Q: The target is a PCRF domain-containing protein from a Chloroflexota bacterium, possibly just one domain: MTNLNADDQSPEKHPSGDKAQVERYQQLVLEYEKLAAEIDGLLMRNDGGTEEMSDEDYRRYRKLADQRDEVHNQLRHLESILFDDN

The starting design is a 74-residue minibinder: DERRSEFDEWIEALIRFLKRRIIKLAEKIVKLVERLEENGGNADAIEDLIELIIEYERIFELLERLLKRRRRRR

Modelled complex:
């Protein structure tokens, strides 16, 4: 009753509500775009590809790509929930 | 009832969000096509273009599902 704070989501309030899942979807898309931009910046510093990357840049690229892929998987899962035709 | 109003608000917010996302994807696709035309095709750029097009089509399908769902609730 006293907790109307949308910014404080406790684990006991499972985010099964449609609004919370939409907000999570929006945040995941923003994170995906951020990771994609970081990857693009890294590629641009290396002539648009991975072939000329130093070992350090390649490890960073691999880390960013793995993170982007994980966010993408979470997006696909959330999309199946939000956009299911019931 | 309050649940119906809440449903309308979140579905409208998501529709607006997907429309903006489609526009951004279309802009990225155009820019990448322009790079390909200038540079004659780079394997990484071609793979990126394919991935953008697939994502564009998928988001467009999601928007169509939401518009159908909104019509059925009305």
């Amino acid at each position: 009753m006293t907790n109307l704070n949308a910014d404080d989501q406790s684990p006991e309030k499972h985010p099964s509500g449609d609004k919370a899942q939409v907000e999570r979807y929006q945040q995941l898309v923003l994170e995906y775009e951020k990771l994609a931009a970081e990857i693009d910046g890294l590629l641009m510093r290396n002539d648009g590809g991975t072939e000329e990357m130093s070992d350090e840049d390649y490890r960073r690229y691999r880390k960013l790509a793995d993170q982007r892929d994980e966010v993408h998987n979470q997006l696909r899962h959330l999309e199946s929930i939000l956009f299911d035709d019931n | 009832d309050e649940r119906r109003s809440e449903f309308d608000e979140w579905i409208e917010a998501l529709i607006r969000f997907l429309k903006r996302r489609i526009i951004k994807l279309a802009e990225k696709i155009v820019k990448l096509v322009e790079r390909l035309e200038e540079n004659g095709g780079n394997a990484d750029a071609i793979e990126d273009l394919i991935e953008l097009i697939i994502e564009y089509e998928r988001i467009f399908e999601l928007l169509e599902r939401l518009l159908k769902r909104r019509r059925r609730r009305r």

Where do they meet?

A: Two binder helices cover a hydrophobic patch formed by target V22, Y25, V29 and F83, bordered by charged R76 and E79. All structures and binding outcomes here come from computation, not measurement.

Q: The first trial makes replacements R21E and I59Y. Binder R21 hydrogen-bonds to target Y25, touches V29 and salt-bridges to E79; binder I59 grazes Y25 and E79. What happens?

A: Computed binding goes down sharply, and no reliable pose emerges. A glutamate facing target E79 may be repelled, though the tyrosine could also contribute.

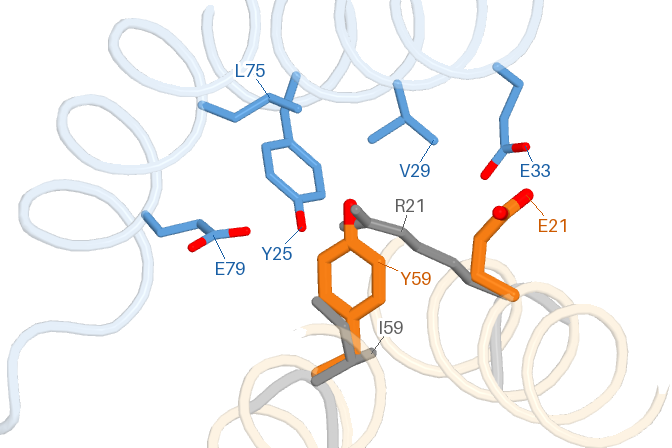
R21E and I59Y overlaid on the earlier pose near target Y25 and E79, with old side chains gray, new ones orange and target residues blue. Dashes in these pictures mark polar contacts in a single prediction; only those that persist from model to model count as bonds in the text.

Q: What about F17Y with L66V? Binder F17 rests against target Y25, Q26 and V29, and binder L66 against F83.

A: This is a far poorer predicted binder, with no dependable pose. Burying a hydroxyl or shortening the leucine could each spoil the packing.

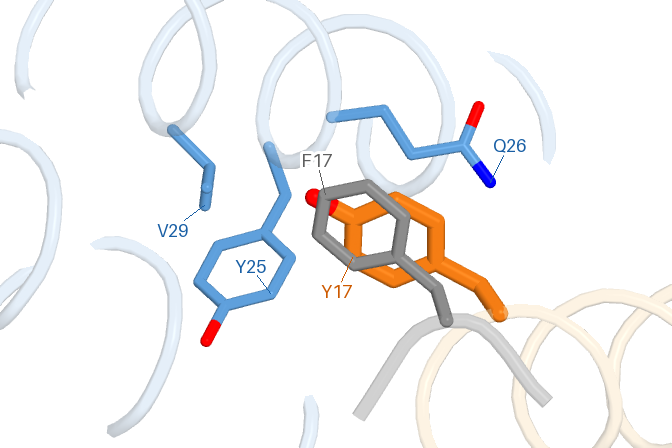
F17Y beside target Y25, Q26 and V29.

Q: And K28R, where the lysine has no steady partner on the target?

A: Computed binding goes up greatly, making this the best design so far. Binder R28 only brushes target A36, but binder R20 gains a salt bridge to target E33, so the benefit may be indirect.

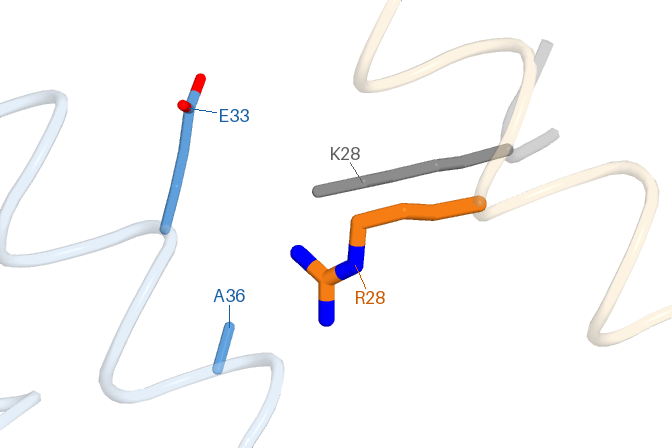
K28R near target E33 and A36.

Q: With K28R kept, what does L18Y do? The leucine lies against target Y25 and F83.

A: It gives a much poorer predicted binder. Tyrosine keeps both partners and hydrogen-bonds to Y25, but binder L14 loses target F83. The larger ring probably crowds the patch.

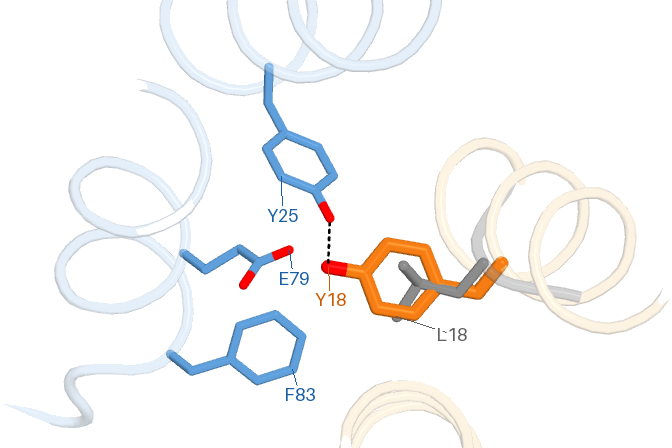
L18Y among target Y25, E79 and F83.

Q: Next come R58L and R69Y. Binder R58 salt-bridges to target E79 while touching like-charged R76; binder R69 hydrogen-bonds to the backbone of target L82.

A: Computed binding goes down steeply. The pose shifts, with the leucine on target H72 and the tyrosine on F83. Losing the arginines' polar links likely outweighs any relief from repulsion.

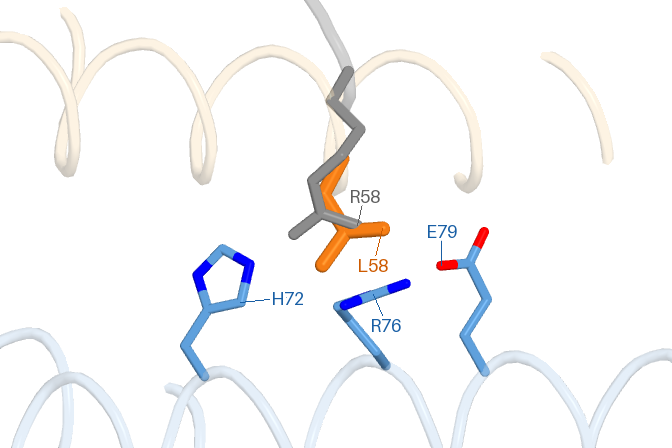
R58L near target H72, R76 and E79.

Q: How about F17L with R58N? The phenylalanine covers target Y25, Q26 and V29, and the arginine meets R76 and E79.

A: The result is a poorer predicted binder. In a shifted pose, the leucine keeps only target Q26 and the asparagine just skims R76. The lost bridge to E79 may again matter.

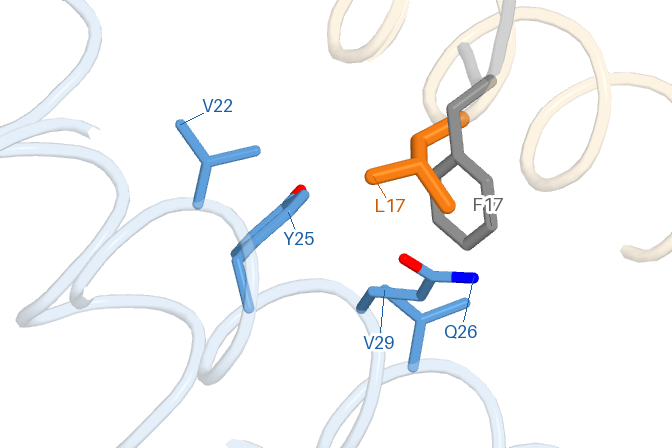
F17L beside target Y25, Q26 and V29.

Q: What of L14R and R21V? Binder L14 nestles among target V22, Y25 and F83, while binder R21 links Y25, V29 and E79.

A: Computed binding goes far down, and the binder cannot be placed with confidence. Plausibly, charge in the hydrophobic patch and the loss of R21's polar bonds both hurt.

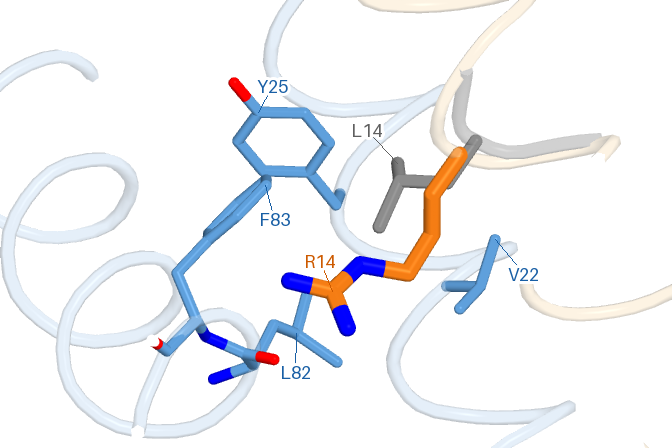
L14R overlaid on the earlier pose, among target V22, Y25, L82 and F83.

Q: W10V shrinks a residue touching target D18 and V22. Does that matter?

A: Computed binding is essentially unchanged, and the replacement is not kept. Valine touches target K19 instead, suggesting the big ring is dispensable.

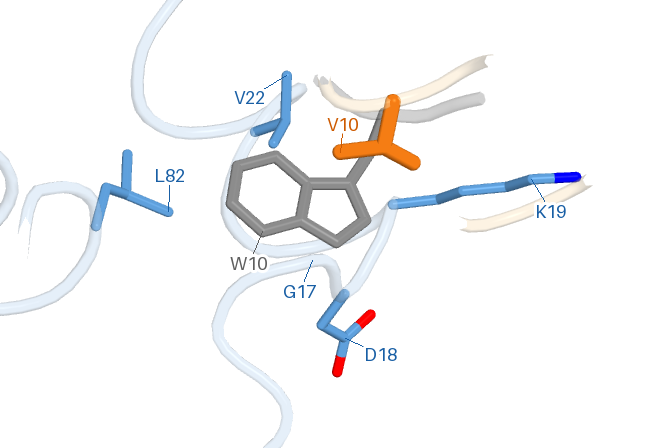
W10V near target D18, K19 and V22.

Q: And K24Y, where the lysine only grazes target E33?

A: That makes a far poorer predicted binder. Tyrosine settles against E33, and binder R20 loses its bridge there. Binder R21 switches to E33, giving up its bonds to target Y25 and E79. This rearrangement is the likely cost.

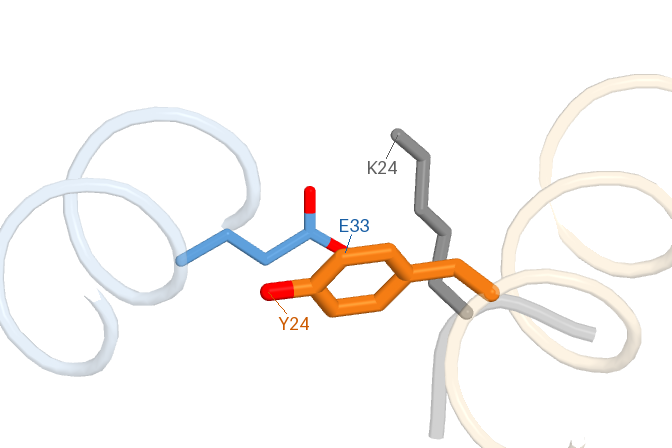
K24Y beside target E33.

Q: What follows from A45S with R65K? The alanine has no consistent contact, and the arginine brushes target F83.

A: Computed binding holds about level, so neither is carried forward. Serine skims target G48 and lysine skims F83, probably too lightly to matter.

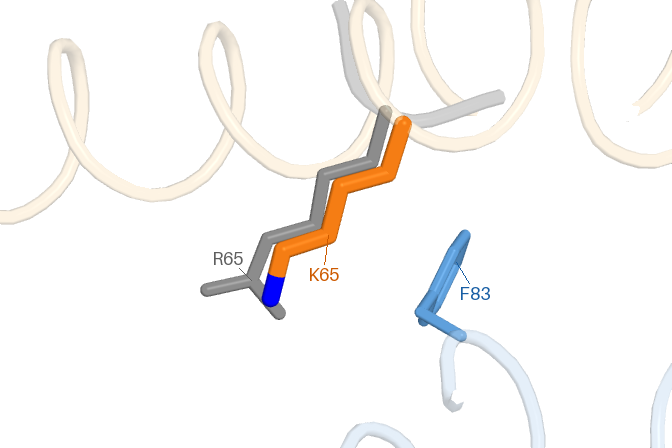
R65K near target F83.

Q: Now R20F and R35Y. Binder R20 bridges to target E33, and binder R35 just reaches target M44.

A: Computed binding goes down a long way. The tyrosine lies against target M44 and G48 and hydrogen-bonds to the D47 and G48 backbone, while the phenylalanine meets target L30. Losing R20's bridge may outweigh these gains, even though binder R28 now pairs with E33.

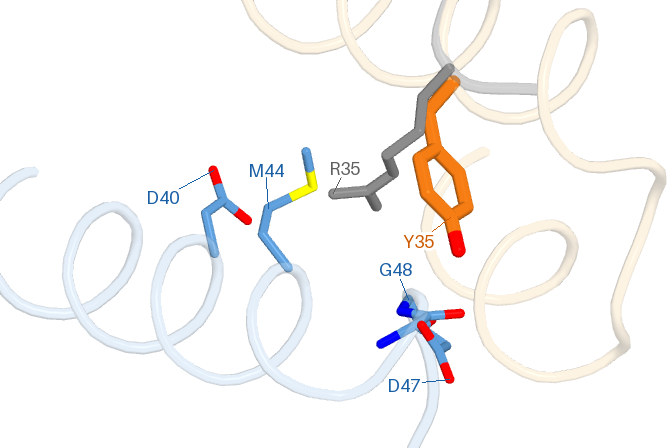
R35Y near target M44, D47 and G48.

Q: What does F17L do alone, at the position covering target Y25, Q26 and V29?

A: It is about an equal predicted binder and is not kept. Leucine retains Y25 and Q26, so an aromatic ring seems unnecessary. This points to R58N, alone or in combination, as the problem in their joint trial.

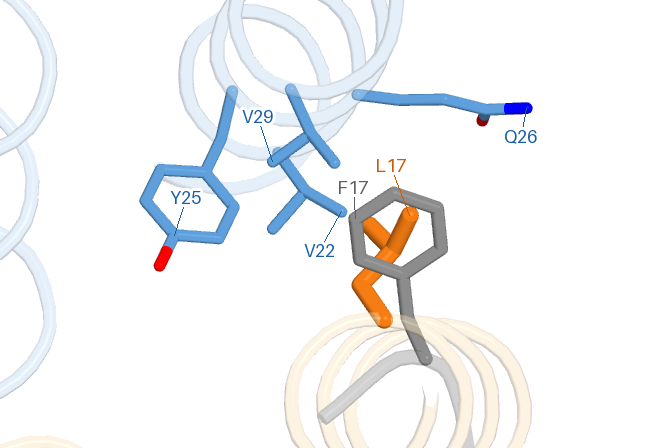
F17L with target V22, Y25, Q26 and V29.

Q: And F17H at that same spot, together with E6Q, where the glutamate grazes target K19?

A: This pair is a much poorer predicted binder. Histidine touches target Y25 and Q26, while glutamine has no stable contact. Since leucine is tolerated with those same partners, histidine's polarity is the likelier cause.

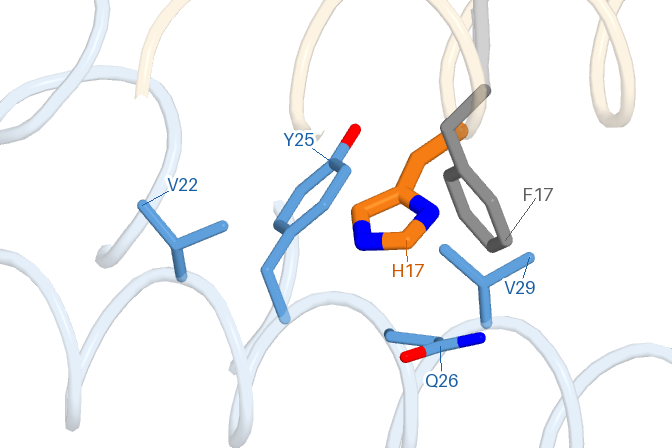
F17H beside target Y25, Q26 and V29.

Q: What about W10N with F17I? The tryptophan meets target D18 and V22, the phenylalanine Y25, Q26 and V29.

A: Computed binding goes up, and both join K28R in the best design so far. Asparagine touches target V22 and hydrogen-bonds to the G17 backbone; isoleucine keeps the phenylalanine's partners. A polar residue may suit the rim and a branched hydrophobic one the patch, but their contributions cannot be separated.

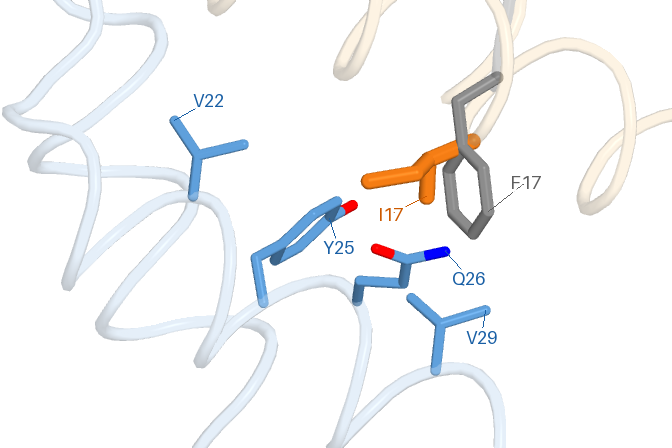
F17I beside target Y25, Q26 and V29.

Q: On that design, how do L18Y and R20Q fare? Binder L18 touches target Y25 and F83, and binder R20 bridges to E33.

A: They make a poorer predicted binder. Tyrosine adds hydrogen bonds to target Y25 and E79, but binder L14 loses Y25, and glutamine has no steady partner. Crowding and the missing R20 bridge could both contribute.

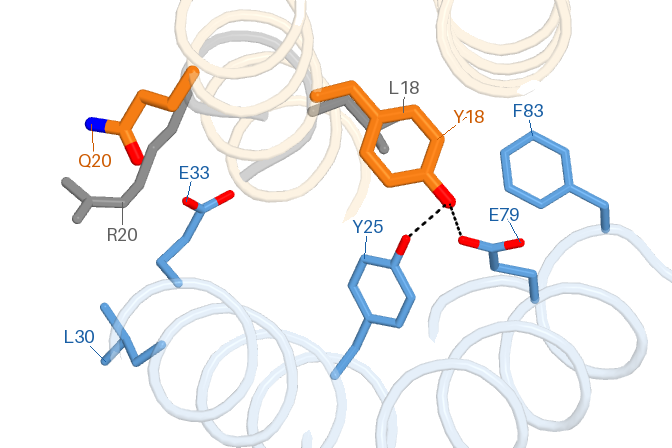
L18Y and R20Q near target Y25, E33, E79 and F83.

Q: What about R35Y with D44M? Binder R35 now rests on target M44, while binder D44 has no regular contact.

A: This is a better predicted binder and becomes the best design so far. The tyrosine again touches target M44 and G48 and bonds to the D47 and G48 backbone. The new methionine lies against target G49, T50 and Y61, and binder N42 also bonds to the D47 backbone. Extending the interface onto this loop probably helps, though neither replacement is tested alone.

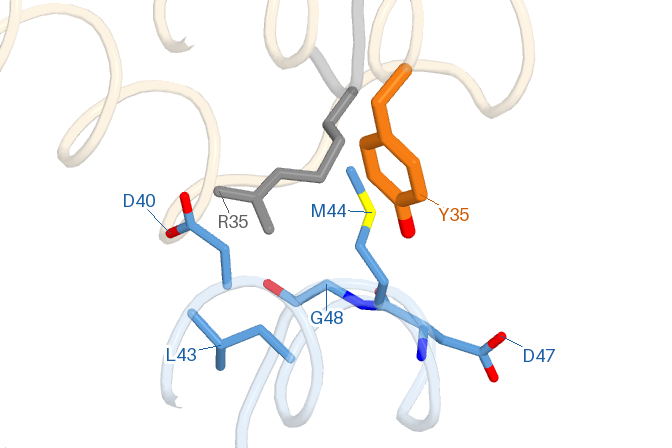
R35Y with target L43, M44, D47 and G48.

Q: With those kept, what does R21Y do? The arginine bonds to target Y25 and E79 and touches V29.

A: Computed binding stays about the same, so arginine remains. Tyrosine lies along target V29, Y32 and E33, and that packing may offset the lost polar bonds.

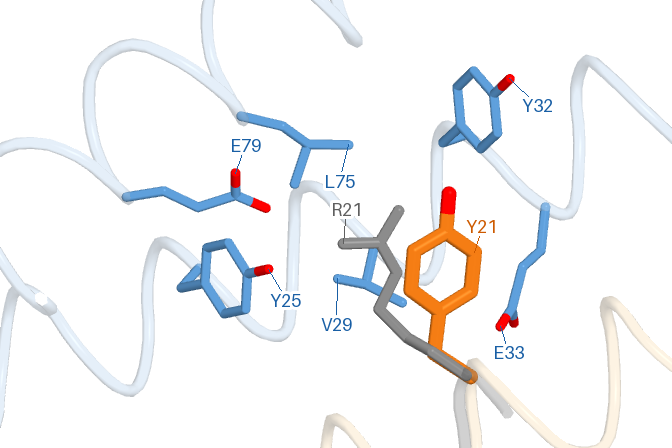
R21Y among target Y25, V29, Y32, E33 and E79.

Q: Which design is best overall?

A: The one carrying W10N, F17I, K28R, R35Y and D44M, a far better predicted binder than the start, with a confidently modelled interface: DERRSEFDENIEALIRILKRRIIKLAERIVKLVEYLEENGGNAMAIEDLIELIIEYERIFELLERLLKRRRRRR

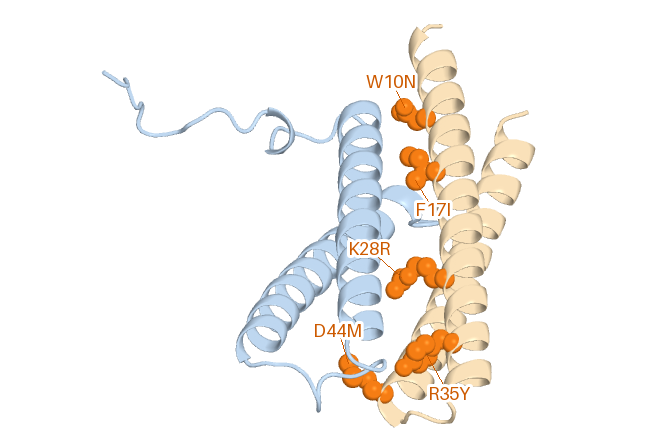
The final complex, with the target pale blue, the binder pale orange and side chains that differ from the start as orange spheres.

Q: What does this target want from a binder?

A: The predictions favor aliphatic side chains at binder 14, 17, 18, 62 and 66, covering the patch around target Y25 and F83. Beside it, they favor arginines at binder 20, 28 and 58, paired with target E33, D40 and E79 respectively, and either arginine or tyrosine at binder 21. Binder 10 can be small or polar, while tyrosine at binder 35 together with methionine at 44 suits the target loop from D47 to T50.

They disfavor tyrosine at binder 18 or 24, where new contacts come at a neighbor's expense. Less certainly, since the evidence comes from paired replacements, they also disfavor polar rings at binder 17, positive charge at 14, negative charge at 21, and removing the arginines at 20 and 58.